# Editing a nanobody against a bacterial bleomycin resistance protein

Target, bleomycin resistance protein: MNASRMNPILPVSDLPHVVAVLTSILGRRATFVDGERWAQFDLGGGRLALAAGGAAEDGPALAVKVSRLDATVARLRADGYRVGDTGRGPHERSATVTVDGATGWSVVLYEPLEP

Starting nanobody: EVQLVESGGGLVQAGDSLRLSCTASGRLSSDSAMAWFRQAPGKEREFVSVIEWESGPADYADSVRGRFSISADSAKNTVYLQMNSLKPEDTAVYYCAVGEDFSFGGWYLPGDDLHWGQGTQVTVSS

A model of the two together, with the target as the first chain:
Amino acid sequence: MNASRMNPILPVSDLPHVVAVLTSILGRRATFVDGERWAQFDLGGGRLALAAGGAAEDGPALAVKVSRLDATVARLRADGYRVGDTGRGPHERSATVTVDGATGWSVVLYEPLEP
Amino acid sequence: EVQLVESGGGLVQAGDSLRLSCTASGRLSSDSAMAWFRQAPGKEREFVSVIEWESGPADYADSVRGRFSISADSAKNTVYLQMNSLKPEDTAVYYCAVGEDFSFGGWYLPGDDLHWGQGTQVTVSS
């Protein structure tokens, strides 16, 4: 199985406020926050992330953990889909897939780095 | 299943140092990351620091960067959090956590759910 996890990421402008609203709706606290730039909720095997500041500038995304990033990107491009350049973070490699340019959200495929 | 035991908490004065330990029972894969989180009364549990098991690198929340240092001793199956220049705002229950493949760039794109320890209390008086 190539994909193992989906994580919606929603941009927010006022992280503490949105965390409070979601805490009330879900009846549970965030799993963790990182300052006022990131928060994460886990419920029923699902994960929701809230991004603020610089991270929010990427817009809404669905992050999908894959085991074979390069192969997945190659397959998507061969099928005619638009995939951006592979990026590298401290702990992962990732690539953004343009799914629906009119609505302004994207799929971010990611693969954790091997040690 | 991995079990995590934190230790080293206590009552200290502002400006003091304290070292927390977290020992994992069971085997950790090279893809594991060990992390510290903390929760003060009435506040959300917040990220403090993370280190990838065996290889590094480490990362820190902005509020502790330059004051706290995370390290691992794989022979002892233990991660440490060295906390220097402690402030009253650092008062919290500190939790150790382990998960597969933490990512801490602009997006937190972790692998699996976190396993949590029971927590250890750190109190910093002014």

Numbering is sequential along each chain, with no antibody scheme applied. The binder's framework residues Phe37, Glu44, Arg45 and Phe47 lie against the target strand spanning Thr31 to Asp34. CDR2 reaches target His91 and Pro115. CDR3, which includes positions 100 to 113, meets a mixed target surface of hydrophobic Ile9, Phe32 and Tyr110, acidic Glu92, and basic Arg5, Arg47 and Lys65.

All structures and outcomes here come from computational prediction, not from experiment. Each variant is built on and compared with the reference, the best design so far. Edited residues are always the binder's.

## Variant 1: glutamate 52 to aspartate, glutamate 100 to glycine

Glu52 in CDR2 has no stable contact, and Glu100 in CDR3 only grazes target Lys65. The variant ranks level with the reference and is not kept. The pose shifts, Asp52 rests against target His91, and binder Asp112 gains a salt bridge to target Arg5. Neither glutamate appears essential at this stage.

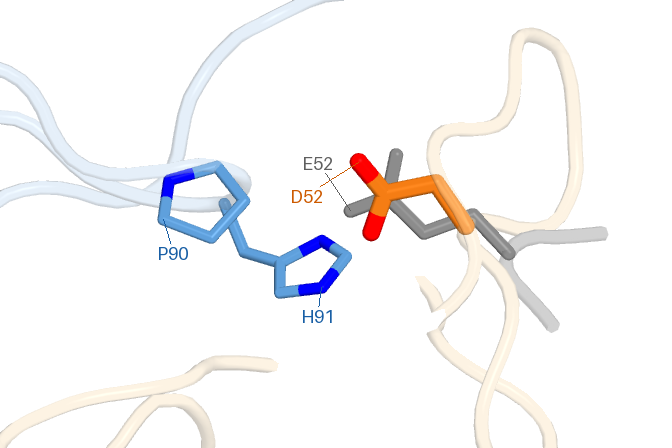
Glutamate 52 to aspartate near target Pro90 and His91, with the old side chain gray, the new one orange and the target blue. In every panel, a dashed line is a polar contact in that particular model; the text follows the consensus of the predictions, so the two can differ.

## Variant 2: phenylalanine 102 to alanine, glycine 111 to aspartate, aspartate 113 to tryptophan

In CDR3, Phe102 has no lasting contact, Gly111 brushes target Arg5 and Arg47, and Asp113 forms salt bridges with both. This combination ranks worse, and the model cannot place it reliably. Losing the salt bridges is a plausible cause, though the other edits may contribute.

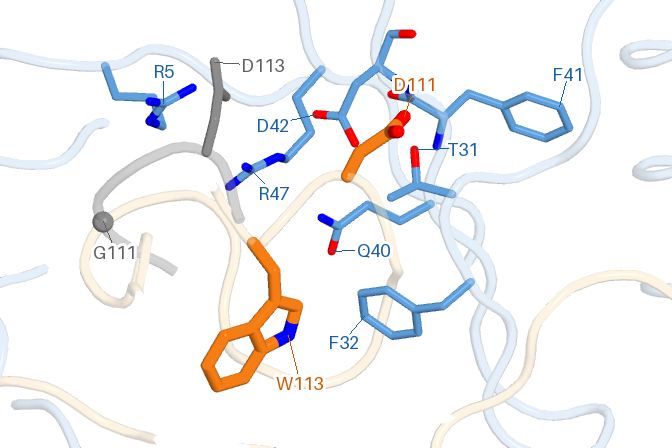
Glycine 111 to aspartate and aspartate 113 to tryptophan, overlaid on the reference pose near target Arg5, Gln40 and Arg47.

## Variant 3: glutamate 100 to arginine, leucine 109 to tyrosine, aspartate 113 to tyrosine

Glu100 skims target Lys65, Leu109 lies against target Glu92 and Tyr110, and Asp113 pairs with the target arginines. The variant comes out far behind in the prediction, with no dependable pose. Removing acids and adding an arginine probably suits this basic patch poorly.

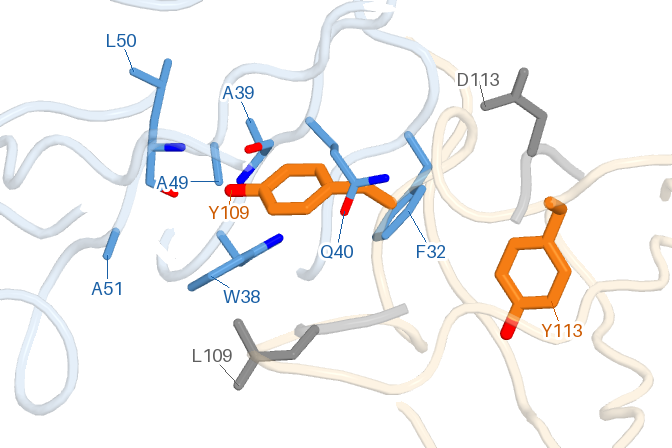
Leucine 109 to tyrosine and aspartate 113 to tyrosine, superimposed on the reference pose, with target Phe32, Trp38 and Gln40.

## Variant 4: glutamate 100 to aspartate, leucine 109 to arginine

Glu100 is at the fringe of target Lys65, while Leu109 contacts target Glu92 and Tyr110. The pair is computed to be strongly unfavorable, and the binding mode becomes uncertain. Since position 100 has already tolerated glycine, Arg109 is the likelier cause, as it brings a long, positive side chain toward a basic region.

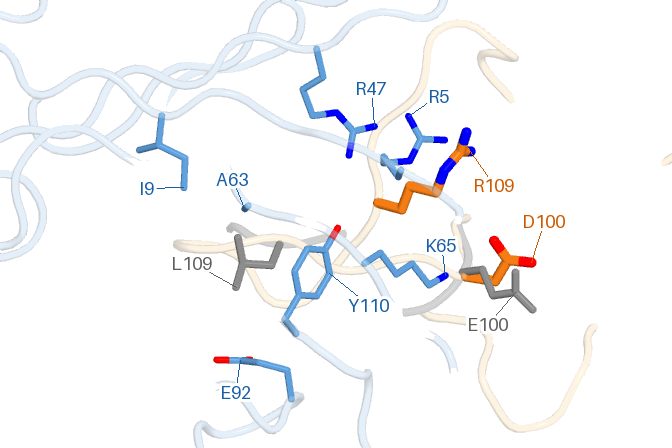
Leucine 109 to arginine and glutamate 100 to aspartate, placed on the reference pose near target Arg5, Arg47, Lys65 and Glu92.

## Variant 5: proline 57 to serine, tyrosine 108 to isoleucine

Pro57 in CDR2 leans on target His91. Tyr108 in CDR3 sits against target Phe32 and hydrogen-bonds to Asp34. The edits are predicted to be harmless, and the reference stands. Ser57 hydrogen-bonds to His91, while Ile108 makes only glancing contacts. New contacts from binder Asp101 to target Tyr110 and binder Phe104 to target Val108 may offset the loss.

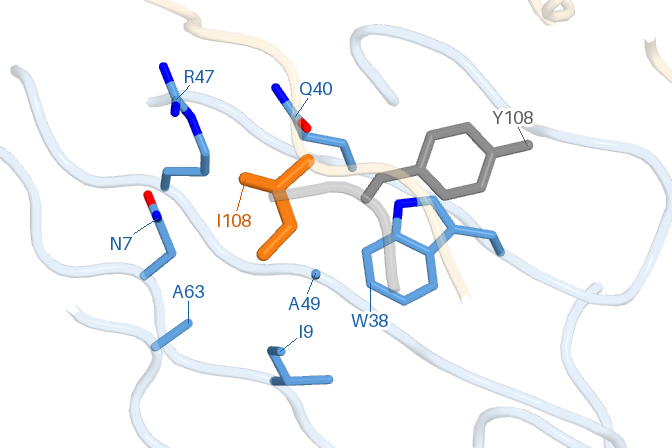
Tyrosine 108 to isoleucine among target Ile9, Trp38, Gln40, Ala49 and Ala63.

## Variant 6: glutamate 52 to aspartate, glycine 105 to valine, aspartate 112 to tyrosine

Glu52 and Gly105 lack stable contacts, and Asp112 lightly touches target Arg5 and Arg47. The variant ranks worse and cannot be positioned with confidence. Asp52 was tolerated earlier, so suspicion falls on the lost charge at 112 or on a branched valine restricting the loop at 105.

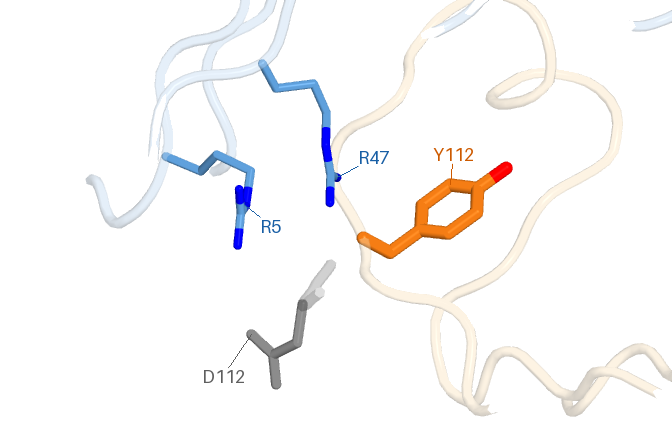
Aspartate 112 to tyrosine beside target Arg5 and Arg47.

## Variant 7: aspartate 112 to arginine, aspartate 113 to threonine

Both aspartates face target Arg5 and Arg47, Asp112 loosely and Asp113 through salt bridges. Replacing them is predicted to be very harmful, and no reliable pose emerges. The likely reason is electrostatic: an acidic pair facing arginines becomes a net positive one.

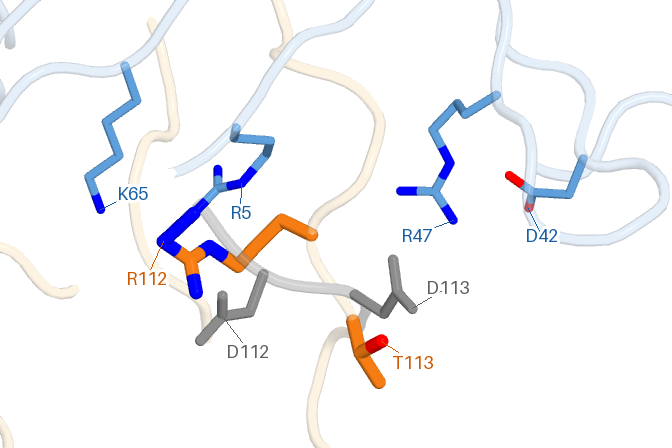
Aspartate 112 to arginine and aspartate 113 to threonine near target Arg5, Arg47 and Lys65.

## Variant 8: glutamate 54 to serine, alanine 58 to proline, tryptophan 107 to glycine

Glu54 and Ala58 in CDR2 have no regular target partner, while Trp107 in CDR3 rests on target Ile9. The ranking hardly moves, so the edits are not kept. Ser54 meets target Pro115, and Gly107 only grazes target Ile9 and Trp38. The large indole ring seems dispensable, unless the new CDR2 contact masks its loss.

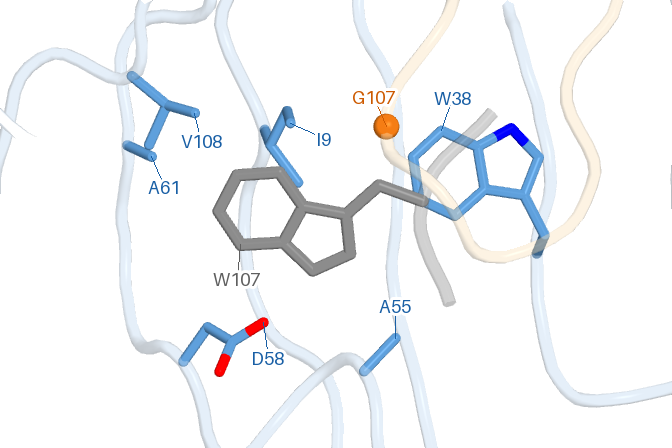
Tryptophan 107 to glycine near target Ile9, Trp38 and Val108.

## Variant 9: glycine 56 to serine, tyrosine 108 to phenylalanine, proline 110 to alanine

Gly56 in CDR2 has no stable contact. Tyr108 engages target Phe32 and Asp34, and Pro110 lies against target Arg47. The variant ranks better and becomes the reference. Ser56 stays unengaged and Phe108 touches lightly, but the Ala110 backbone hydrogen-bonds to target Gln40 and Arg47, and binder Leu109 now meets target Trp38. Replacing proline frees a backbone amide and relaxes the loop, which may help, although no edit is tested alone.

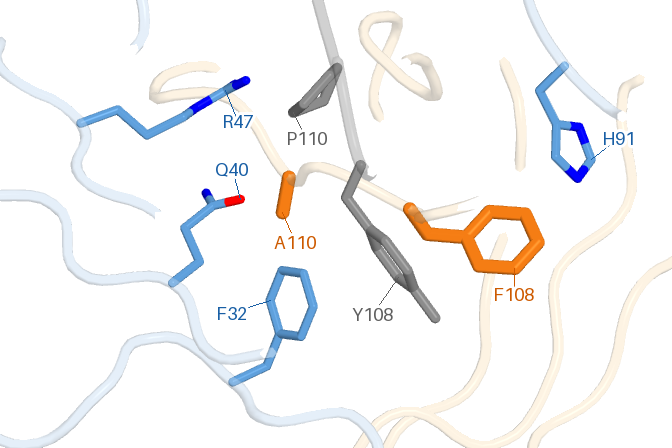
Proline 110 to alanine and tyrosine 108 to phenylalanine near target Phe32, Gln40 and Arg47, with the old binder overlaid on the new pose.

## Variant 10: glycine 105 to phenylalanine, tryptophan 107 to glycine

In the current reference, the Gly105 backbone hydrogen-bonds to target Glu92, and Trp107 lies on target Trp38. This pair comes out ahead in the prediction and is carried forward. Phe105 settles against target Ile9 and Trp38, while Gly107 has no stable contact. The loop in effect moves its aromatic ring, and position 105 may offer a better approach to this hydrophobic patch.

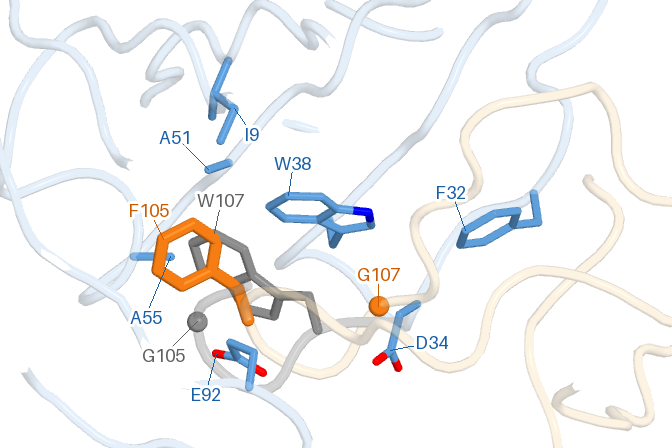
Tryptophan 107 to glycine and glycine 105 to phenylalanine near target Ile9, Trp38 and Glu92.

## Variant 11: phenylalanine 105 to glycine, glycine 107 to tryptophan, phenylalanine 108 to arginine

Phe105 covers target Ile9 and Trp38, Gly107 is unengaged, and Phe108 brushes Trp38. The variant ranks far worse. Gly105 gives up the hydrophobic contacts, Trp107 moves against target Phe32 and Asp34, and Arg108 lies on Trp38. Binder Leu114 loses target Phe32. Undoing the previous gain probably explains part of the drop, and the added positive charge may deepen it.

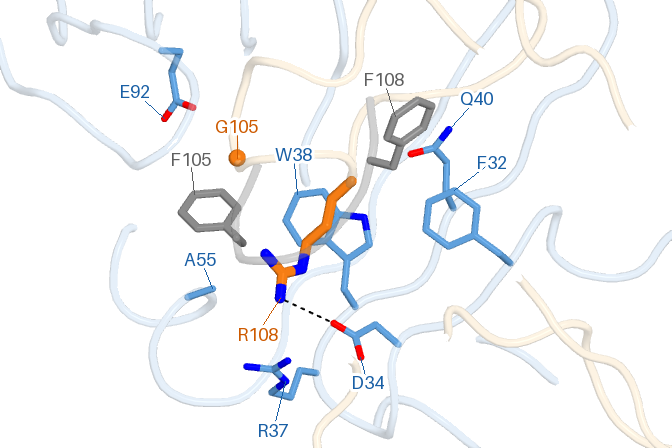
Phenylalanine 108 to arginine and phenylalanine 105 to glycine near target Phe32, Trp38 and Glu92.

## Variant 12: glutamate 100 to aspartate, phenylalanine 102 to tyrosine, phenylalanine 105 to tyrosine

Glu100 now forms a salt bridge with target Lys65. Phe102 skims target His91, Glu92 and Pro112, and Phe105 sits on target Ile9 and Trp38. Though chemically modest, the edits are computed to be highly unfavorable, leaving no trustworthy pose. The shorter acid may fall short of Lys65, or a new hydroxyl may be buried without a partner.

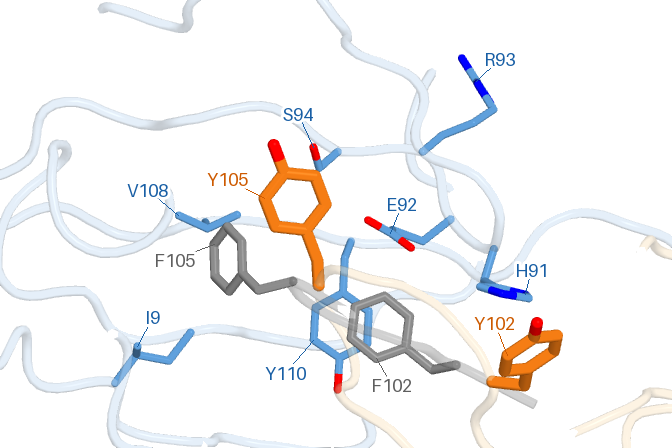
Phenylalanine 105 to tyrosine and phenylalanine 102 to tyrosine, laid over the reference pose near target Ile9, His91, Glu92 and Tyr110.

## Variant 13: serine 32 to tyrosine, phenylalanine 102 to tryptophan, leucine 109 to glycine

Ser32 in CDR1 has no stable contact. Phe102 lightly touches target His91, Glu92 and Pro112, and Leu109 grazes target Trp38 and Gln40. The edits are predicted to be helpful, and the variant becomes the reference. The pose shifts, with Trp102 against target Phe32 and His91 and Tyr32 still unengaged. Binder Phe47, Trp53 and Ser103 gain contacts with target Phe32, Pro115 and Glu92, respectively. The larger ring and a more flexible loop plausibly act together.

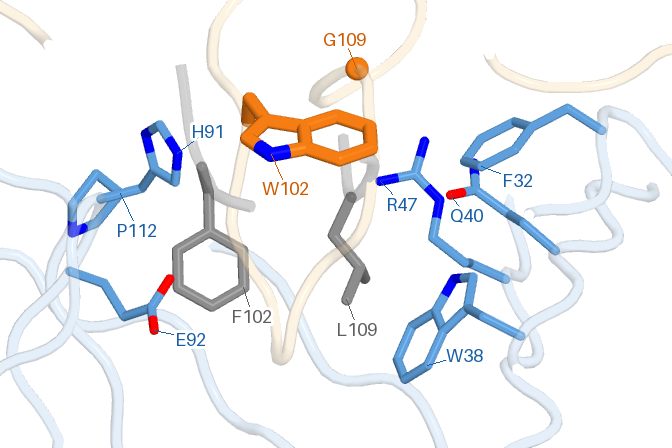
Phenylalanine 102 to tryptophan and leucine 109 to glycine near target Phe32, Trp38, Arg47 and His91.

## Variant 14: aspartate 31 to serine, alanine 58 to proline, phenylalanine 104 to tyrosine

Asp31 in CDR1 brushes target Pro115, and Ala58 is unengaged. Phe104 rests on target Ala55, with a backbone hydrogen bond to target Glu92. The variant comes out behind in the prediction. Ser31 meets Pro115 and Tyr104 lies against target His91 in a shifted pose. The framework gains hydrogen bonds, but binder Glu100 loses its salt bridge, and binder Phe47 and Trp53 lose their recent gains. These losses probably dominate.

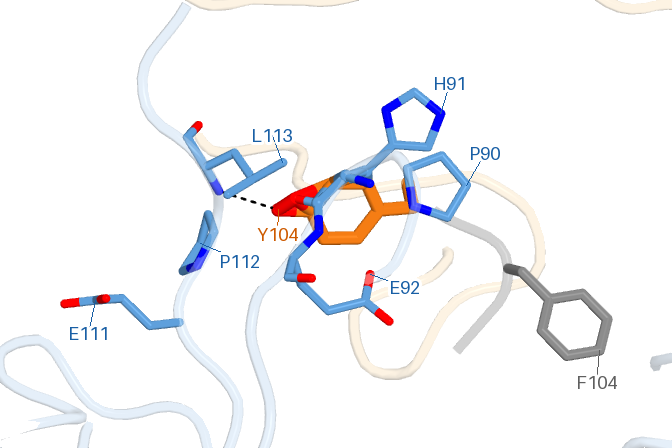
Phenylalanine 104 to tyrosine near target Pro90, His91 and Glu92, with the old binder superimposed on the new pose.

## Variant 15: aspartate 101 to glutamate, phenylalanine 104 to isoleucine, alanine 110 to aspartate

Asp101 pairs with target Lys65 and touches Pro112. Phe104 contacts target Ala55 and Glu92, and Ala110 grazes target Arg5 and Arg47. The set is computed to be neutral and is not adopted. Glu101 retains Lys65, and both new acids form salt bridges with Arg5. Ile104 keeps the backbone bond to Glu92 but loses Ala55, while binder Trp53 and Ser103 also lose contacts. Better charge pairing seems to be offset by poorer packing.

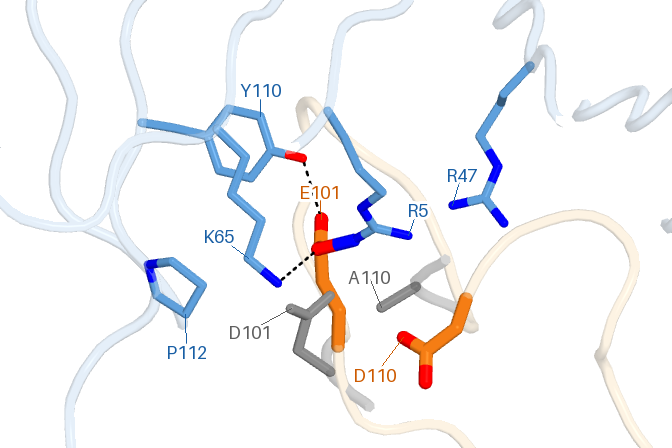
Aspartate 101 to glutamate and alanine 110 to aspartate near target Arg5, Arg47 and Lys65.

## Variant 16: aspartate 59 to phenylalanine, phenylalanine 105 to tyrosine

Asp59 in CDR2 just reaches target His91. Phe105 is surrounded by target Ile9, Glu92, Ser94, Val108 and Tyr110, and its backbone hydrogen-bonds to target Asn7. The variant ranks far worse, with its placement unresolved. Both variants carrying Tyr105 fall sharply, suggesting that this pocket has little room for a hydroxyl, though each includes other edits.

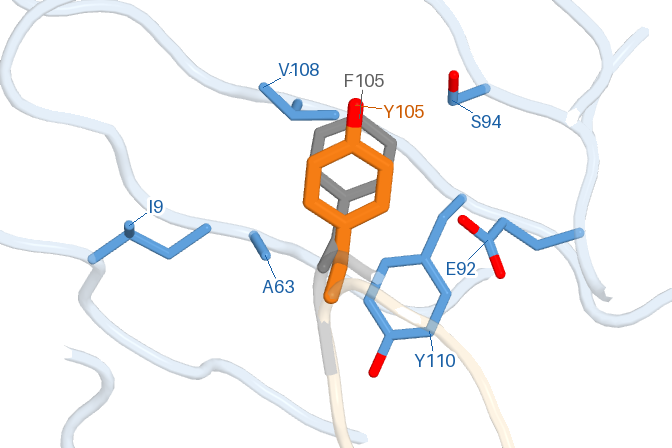
Phenylalanine 105 to tyrosine among target Ile9, Glu92, Ser94, Val108 and Tyr110.

## The resulting design

Variant 13 is the best overall and combines the edits of variants 9, 10 and 13. It ranks far better than the start, and its predicted interface is moderately confident.

Final nanobody: EVQLVESGGGLVQAGDSLRLSCTASGRLSSDYAMAWFRQAPGKEREFVSVIEWESSPADYADSVRGRFSISADSAKNTVYLQMNSLKPEDTAVYYCAVGEDWSFFGGFGAGDDLHWGQGTQVTVSS

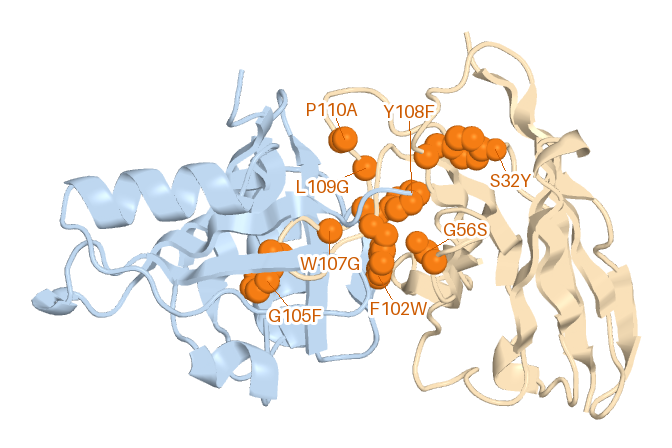
The whole final complex, with the target pale blue, the binder pale orange and the side chains that differ from the start as orange spheres.

## What the target wants from a binder

The predictions favor an aromatic CDR3: Phe105 in the pocket formed by target Ile9, Val108 and Tyr110, Trp102 against target Phe32 and His91, and Phe108 on Phe32. Small residues at binder positions 107, 109 and 110 accompany the gains, perhaps by letting the loop backbone hydrogen-bond to target Gln40 and Arg47. The unedited framework supports this arrangement, with Phe37 and Phe47 on target Phe32, and Arg45 and Phe47 forming backbone bonds with target Val33.

Acidic side chains suit the basic patch. Binder Glu100 and Asp101 pair with target Lys65 in the final model. Asp112 and Asp113 also appear worth retaining, since every variant replacing either ranks worse, although neither is a main contact in that model.

The predictions disfavor added arginines in CDR3, tyrosine at 105 and, less clearly, tyrosine at 104 or 109. Because every variant combines edits, these preferences for individual positions remain inferences.